User: The target is a Brassica protein containing the first OB fold of replication protein A 70 kDa DNA-binding subunit B/D.

Target sequence: MAISRVFFSDLKTGKCSSVVEARLLRYWEARNVKRGWELMWVDMLLVDVNATMMQATISAHRVPRYQERLTAGAMYSMADFDVARCAQNFRLCDSSLMIRFNESTSFDEIDDRSLRCLRKHSGSVTSRS

Starting minibinder: DEEEEEEERLFRRLKRQIRRQLKKNGISGVSDEEVELIAKFALFFLQHRGSPFADDDDIEFEIVFVYVDGDGEEKEKRVRIVVDLNFEDDD

Structure prediction before any mutation:
């Protein structure tokens, strides 16, 4: 019994095959300078249509597959990701959970029709060059 | 409890280190909320991802901010953060 679309508040630890629609607010790259500037991962801050924030992580070896598709301010449809608990004192938002991309994860930009509930955000202008 | 107190002290130390490094490098336009976010990322990195050098007294990493400006263009800023892994405090 799979729901075709869920919200961040519906997530539980484990693998999630349901679809979540979310806006990418910001992302960060972390590199270890003493290890030849090795990219360790990309972290993202996402928000769904209910204004629930969620952090997510892409491991370094997967970043090239997604990097050209990461656009701050854009809306995405995502599915087939792992959900894990986020350390208690180090959450980037109110959620105690975080998302980890795996090899099956889909992350595809969608129309901004889903942005109606997110009009409060200053990222109302989204463009691709 | 004792673990939370240690984490809060490290968090405050990270924020101070970040603010000093931003000022030293002439980087403006980073809000207090953004400094807190950077510090939380740095702390998370140290505790869950950043120990390929368990013997080192510090770790150096670079954070690249990616955001959208008022014209809708994606922008990047780079900030290098050096975190002292020595947990002895000044208190």
């Amino acid at each position: 019994m799979a729901i075709s679309r869920v919200f961040f508040s519906d997530l539980k630890t484990g693998k999630c095959s349901s679809v979540v629609e979310a806006r990418l607010l910001r992302y960060w790259e972390a590199r270890n300078v003493k290890r030849g500037w090795e990219l360790m991962w990309v972290d993202m801050l996402l928000v769904d249509v209910n204004a629930t924030m969620m952090q997510a992580t892409i491991s370094a070896h997967r970043v090239p597959r997604y990097q050209e598709r990461l656009t701050a301010g854009a809306m995405y449809s995502m599915a087939d990701f792992d959900v894990a608990r986020c350390a208690q004192n180090f959450r980037l938002c109110d959620s105690s959970l975080m998302i980890r991309f795996n090899e099956s994860t889909s992350f595809d930009e969608i129309d901004d029709r889903s942005l109606r509930c997110l009009r409060k955000h200053s990222g109302s202008v989204t463009s691709r060059s | 409890d004792e673990e939370e107190e240690e984490e809060e002290r490290l968090f405050r130390r990270l924020k101070r280190q970040i603010r000093r490094q931003l000022k030293k490098n002439g980087i403006s336009g980073v809000s207090d909320e953004e400094v807190e976010l950077i510090a939380k990322f740095a702390l998370f990195f140290l505790q869950h991802r950043g120990s390929p050098f368990a013997d080192d007294d510090d770790i150096e990493f670079e954070i690249v901010f990616v955001y959208v400006d008022g014209d809708g263009e994606e922008k990047e800023k780079r900030v290098r953060i050096v975190v002292d892994l020595n947990f002895e405090d000044d208190d």

All structures and outcomes here are computed predictions, with no experimental confirmation.

L37D/H48W changes helix 2 of the starting binder, which has no reliable placement on the target. For predicted binding, is this variant an upgrade or a downgrade?

Expert: A predicted downgrade, so the starting design remains the reference. The variant cannot be placed reliably either, and the effect of the new negative charge cannot be separated from that of the bulky tryptophan.

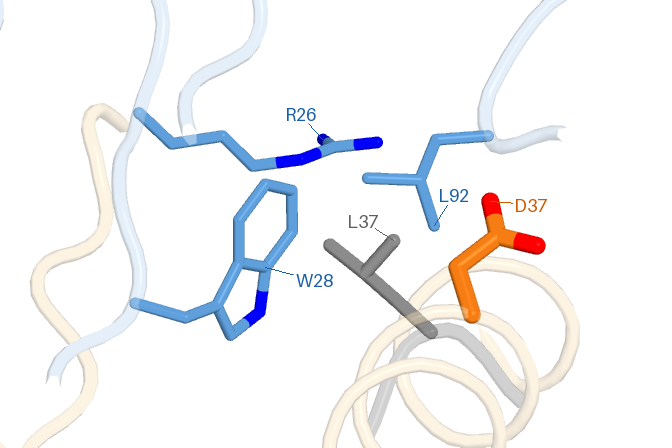
L37D is shown with target R26, W28 and L92, with the old side chain gray, the new one orange and target residues blue. Dashes in these pictures mark polar contacts in a single prediction; the description keeps to bonds found in a majority of the models.

User: D71S removes a charge from a binder loop whose contacts are unknown. Is this variant predicted to bind more tightly than the reference does?

Expert: No, about as tightly in the prediction. Its position on the target stays uncertain, and the mutation is not kept.

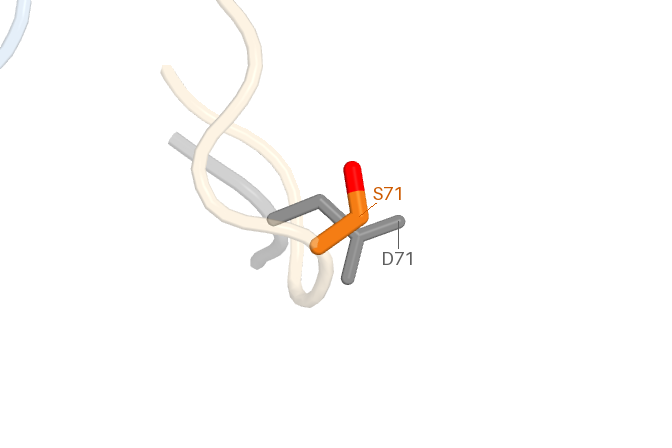
D71S is shown with the old binder laid onto the new pose and no target residue near enough to draw.

User: Binder V68, in strand 1, has no established partner. Will V68L let the binder engage the target more strongly in the model?

Expert: No, modelled binding is about as strong. The longer leucine rests against target A72, but this small hydrophobic contact brings no clear benefit, so V68 stays.

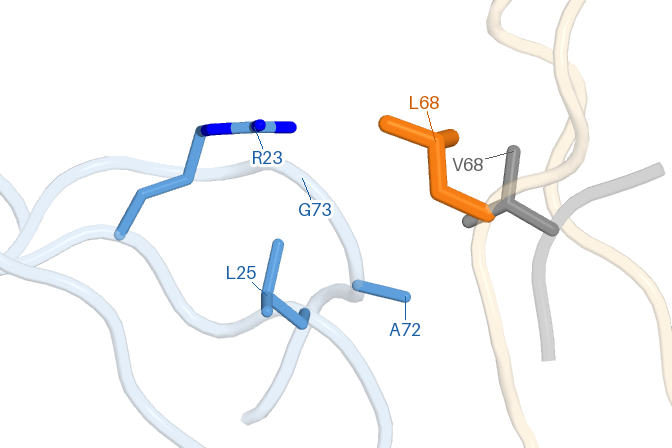
V68L is shown with target R23, L25, A72 and G73, with the old binder laid onto the new pose.

User: Suppose someone swaps in F61D in strand 1, where the phenylalanine's contacts are unresolved. Would that be an upgrade for predicted binding?

Expert: No, a predicted downgrade. There are no trustworthy contacts to explain it, though aspartate is a poor strand former and replaces a hydrophobic ring with a charge.

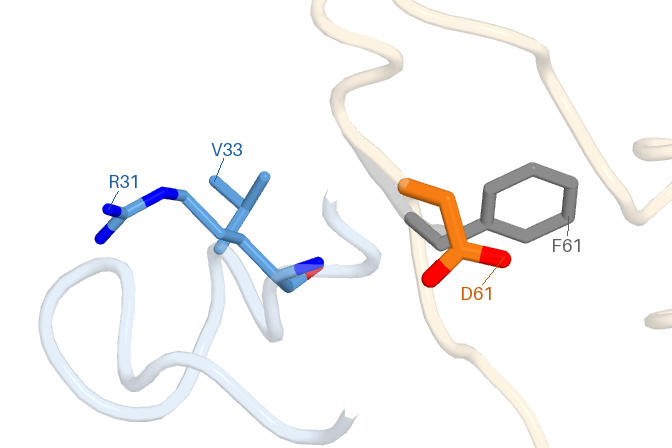
F61D is shown with target R31 and V33.

User: I'm deciding whether to order F45N, which replaces a helix 2 ring of uncertain role with a small amide. Is it expected to bind better or worse than the reference?

Expert: Neither, expected binding is about the same. The binder still lacks a dependable placement, so this says little about what the position needs. F45 stays.

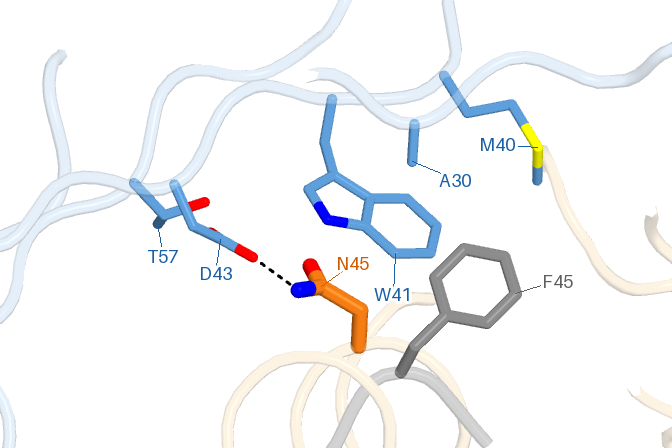
F45N is shown with target A30, M40, W41, D43 and T57.

User: L37K/F44Y alters two helix 2 residues with no defined contacts. Does the prediction make it an upgrade or a downgrade for binding?

Expert: A predicted downgrade, with no clear interface to interpret. Both variants with a charge at binder position 37 fare worse, which may reflect a need for a hydrophobic residue, but each carries a second mutation.

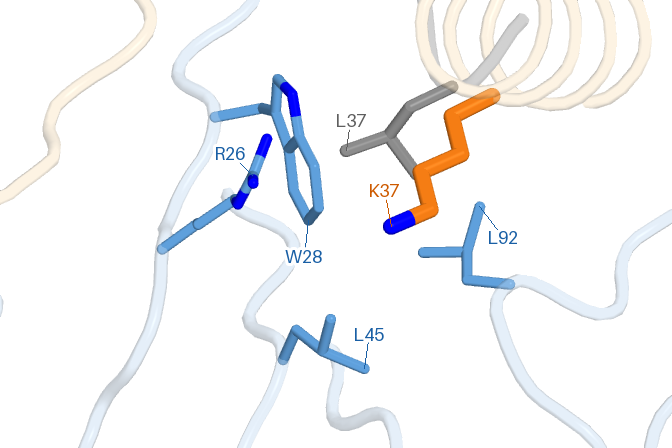
L37K is shown with target R26, W28, L45 and L92.

User: F44L changes the same unplaced phenylalanine on its own. Is this variant computed to bind more tightly than the reference?

Expert: No, computed binding is about as tight. Leucine keeps the site hydrophobic without a ring, the placement remains doubtful, and the reference is unchanged.

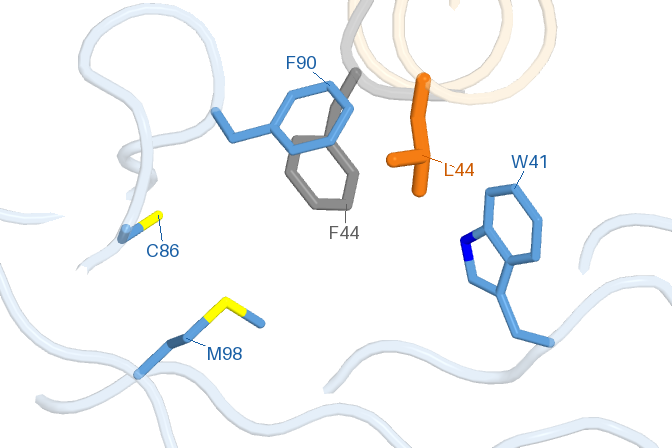
F44L is shown with target W41, C86, F90 and M98.

User: Binder E60 lies in strand 1, its partners undetermined. Will E60P let the binder engage the target more strongly in the prediction?

Expert: No, it is predicted to engage less strongly. No reliable contacts emerge, but proline lacks a backbone NH and restricts the chain's shape, so it may disrupt the strand or its pairing.

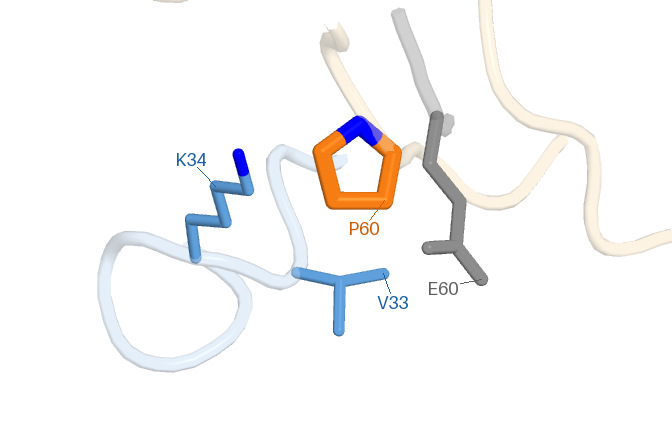
E60P is shown with target V33 and K34.

User: Suppose someone swaps in F44Y/E74R, in helix 2 and strand 2 respectively, where neither original residue has a known partner. Would that be an upgrade for modelled binding?

Expert: Yes, a modelled upgrade, and this variant becomes the reference. The binder now has a defined position, with its Y44 against target W41 and its R74 just grazing target T71 and A72. Tyrosine suits an aromatic neighbour, and arginine reduces the negative charge of a very acidic binder. Either could help, and this pair cannot show which does.

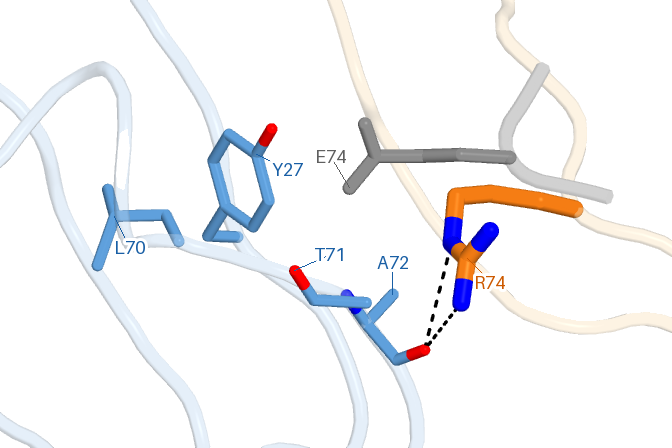
E74R is shown with target Y27, L70, T71 and A72.

User: I'm considering ordering L37I. In the new reference, binder L37 in helix 2 lies against target W28 and D43. Is predicted binding better or worse?

Expert: Far better; predicted binding improves greatly, and L37I joins the reference. Binder I37 keeps target W28 but no longer presses on D43. Binder K40 gains contact with target N89 and a hydrogen bond to the backbone of target R91. Binder F41 trades target D43 for M40, while binder F11 loses target F90.

Isoleucine is the same size as leucine but branches nearer the backbone. That shape may let the helix settle with its hydrophobic side chains on tryptophan and methionine instead of a charged aspartate.

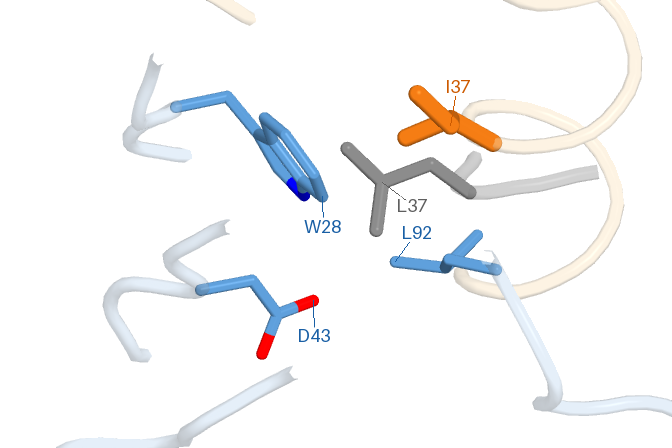
L37I is shown with target W28, D43 and L92.

User: Binder F61 in strand 1 now only skims target R31, N32, V33 and M40. For predicted binding, is F61N an upgrade or a downgrade?

Expert: A large predicted downgrade, and the binder loses its defined placement. Such light contacts do not explain so big a drop. As with F61D, a small polar residue may fail to support the strand or the binder's hydrophobic core.

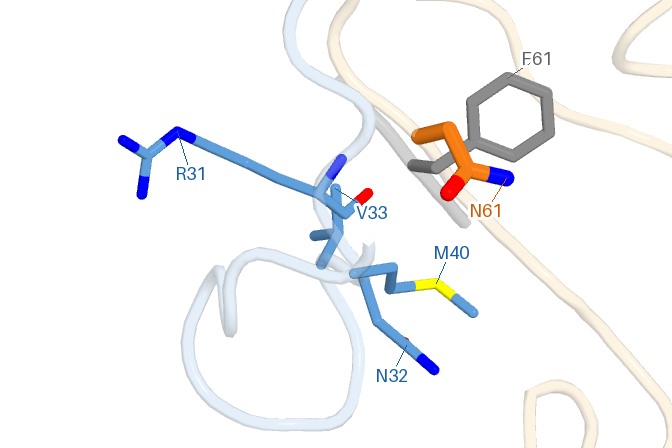
F61N is shown with target R31, N32, V33 and M40.

User: Binder F45 in helix 2 sits against target M40. Does the F45Y variant bind more tightly than the reference in the model?

Expert: No, modelled binding is about as tight. Binder Y45 still meets target M40, although binder F41 loses its contact with that methionine. The added hydroxyl seems tolerated without being useful, and F45 stays.

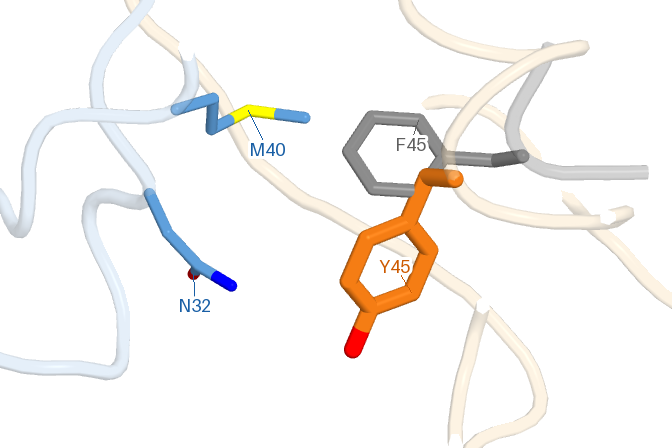
F45Y is shown with target N32 and M40.

User: Y44F restores the original helix 2 residue where binder Y44 leans on target W41. Is it expected to let the binder engage more strongly?

Expert: No, expected binding is about as strong, and the reference keeps Y44. Phenylalanine meets target W41 too, so the hydroxyl appears dispensable. This hints that E74R matters in the earlier pair, but L37I is now present and could mask a contribution from tyrosine.

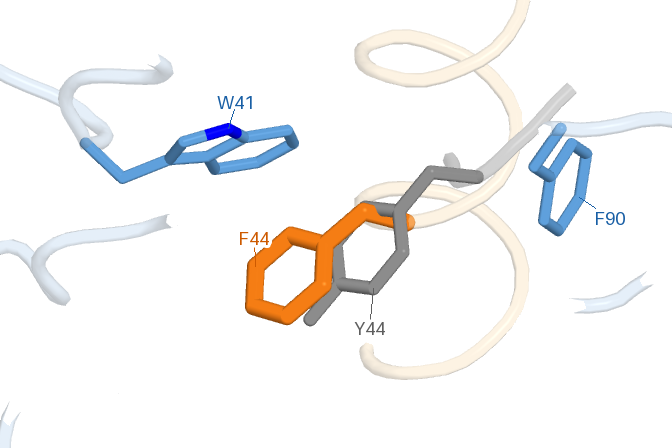
Y44F is shown with target W41 and F90.

User: Suppose someone swaps in E62D. Binder E62 in strand 1 forms a backbone-to-backbone hydrogen bond with target R31 and lies along target W37. Would that be an upgrade for predicted binding?

Expert: No, a predicted downgrade, even though D62 keeps these interactions. Elsewhere, binder E8 and F11 replace binder K40 against target N89, and binder F41 loses target M40. The shorter aspartate, less suited to a strand, may shift how the whole binder sits.

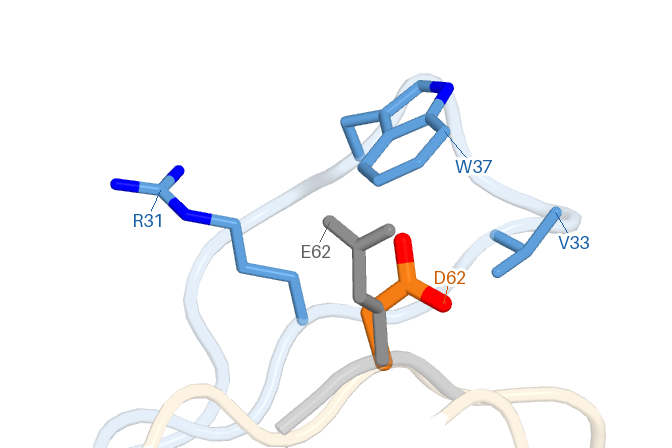
E62D is shown with target R31, V33 and W37.

User: I'm deciding whether to order F61L, at the strand 1 phenylalanine that brushes target R31, N32, V33 and M40. Is it computed to bind better or worse than the reference?

Expert: Better; computed binding improves, and F61L is carried forward. Binder L61 only lightly touches target R31, V33 and M40, but nearby binder I59 now rests on target N32. Unlike aspartate or asparagine, leucine preserves the hydrophobic character, and being smaller than phenylalanine it may let the strand fit more closely.

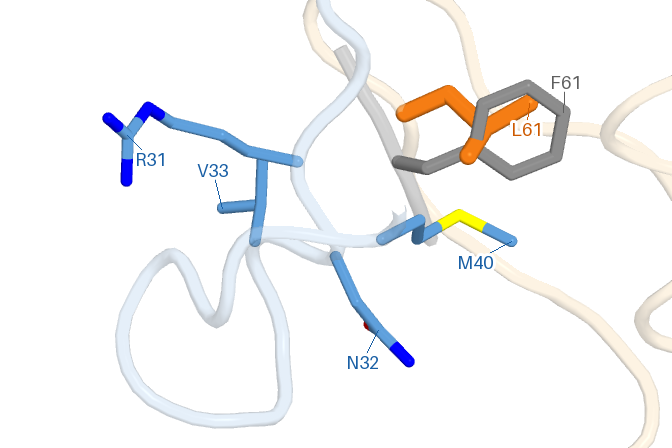
F61L is shown with target R31, N32, V33 and M40.

User: F41L/I63Y changes binder F41 in helix 2, nestled among target W28, A30, M40 and W41, and binder I63 in strand 1, which meets target A30. For modelled binding, is it an upgrade or a downgrade?

Expert: A large modelled downgrade, with no dependable placement left, so the reference stands. Leucine may underfill the space the ring occupies, or tyrosine may crowd the area around target A30. Neither mutation is tried alone, so the blame cannot be assigned.

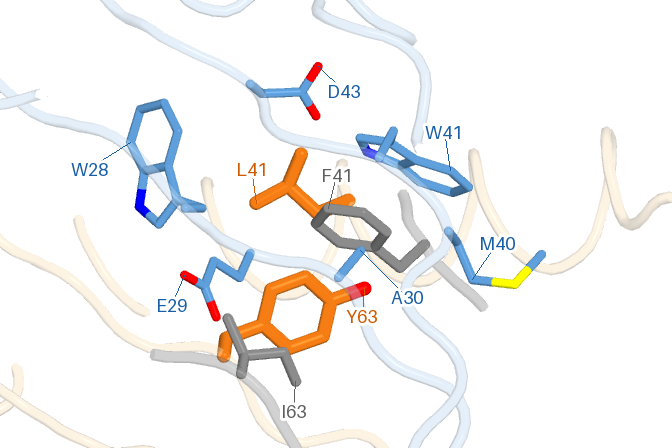
F41L/I63Y is shown with target W28, E29, A30, M40, W41 and D43.

User: Which design comes out best overall?

Expert: The L37I/F44Y/F61L/E74R variant, which has a confidently modelled interface and is predicted to bind far better than the start.

Final sequence: DEEEEEEERLFRRLKRQIRRQLKKNGISGVSDEEVEIIAKFALYFLQHRGSPFADDDDIELEIVFVYVDGDGERKEKRVRIVVDLNFEDDD

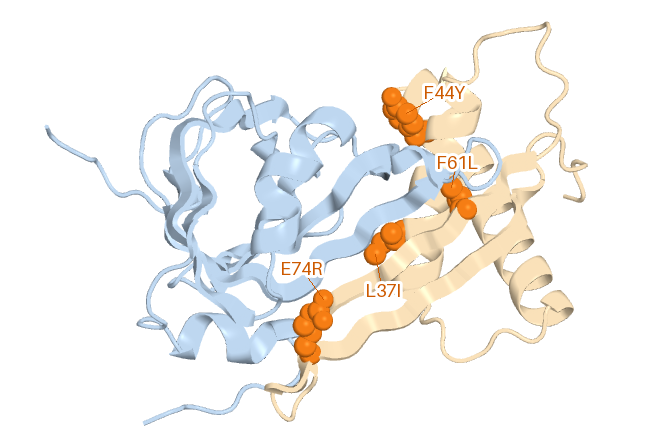
The whole final complex is shown with the target pale blue, the binder pale orange and the side chains of L37I/F44Y/F61L/E74R as orange spheres.

User: What does this target want from a binder?

Expert: The predictions favor a strand that pairs with the target's own. Binder E60, E62, V64 and V66 form backbone hydrogen bonds with target V33, R31, E29 and Y27, respectively. Along that strand, hydrophobic binder I59, I63 and F65 cover target M40, A30 and W28. Glutamate is preferred to aspartate at binder position 62, beside target W37, and leucine is the best residue tried at 61.

They also favor a hydrophobic helix face alongside: binder I37 on target W28, binder F41 among target W28, A30, M40 and W41, and either tyrosine or phenylalanine at binder position 44 on target W41. Binder K40 and L43 reach target F90, and that lysine also bonds to the backbone of target R91. Salt bridges join binder E34 to target R26 and binder D58 to target K34, though no variant tests them.

The predictions argue against proline at binder position 60, small polar residues at 61 and aspartate at 62. They also disfavor F41L/I63Y and, less certainly, a charge at binder position 37. Where a hydrophobic side chain already sits near the target, they suggest trying a different hydrophobic shape, as L37I and F61L illustrate.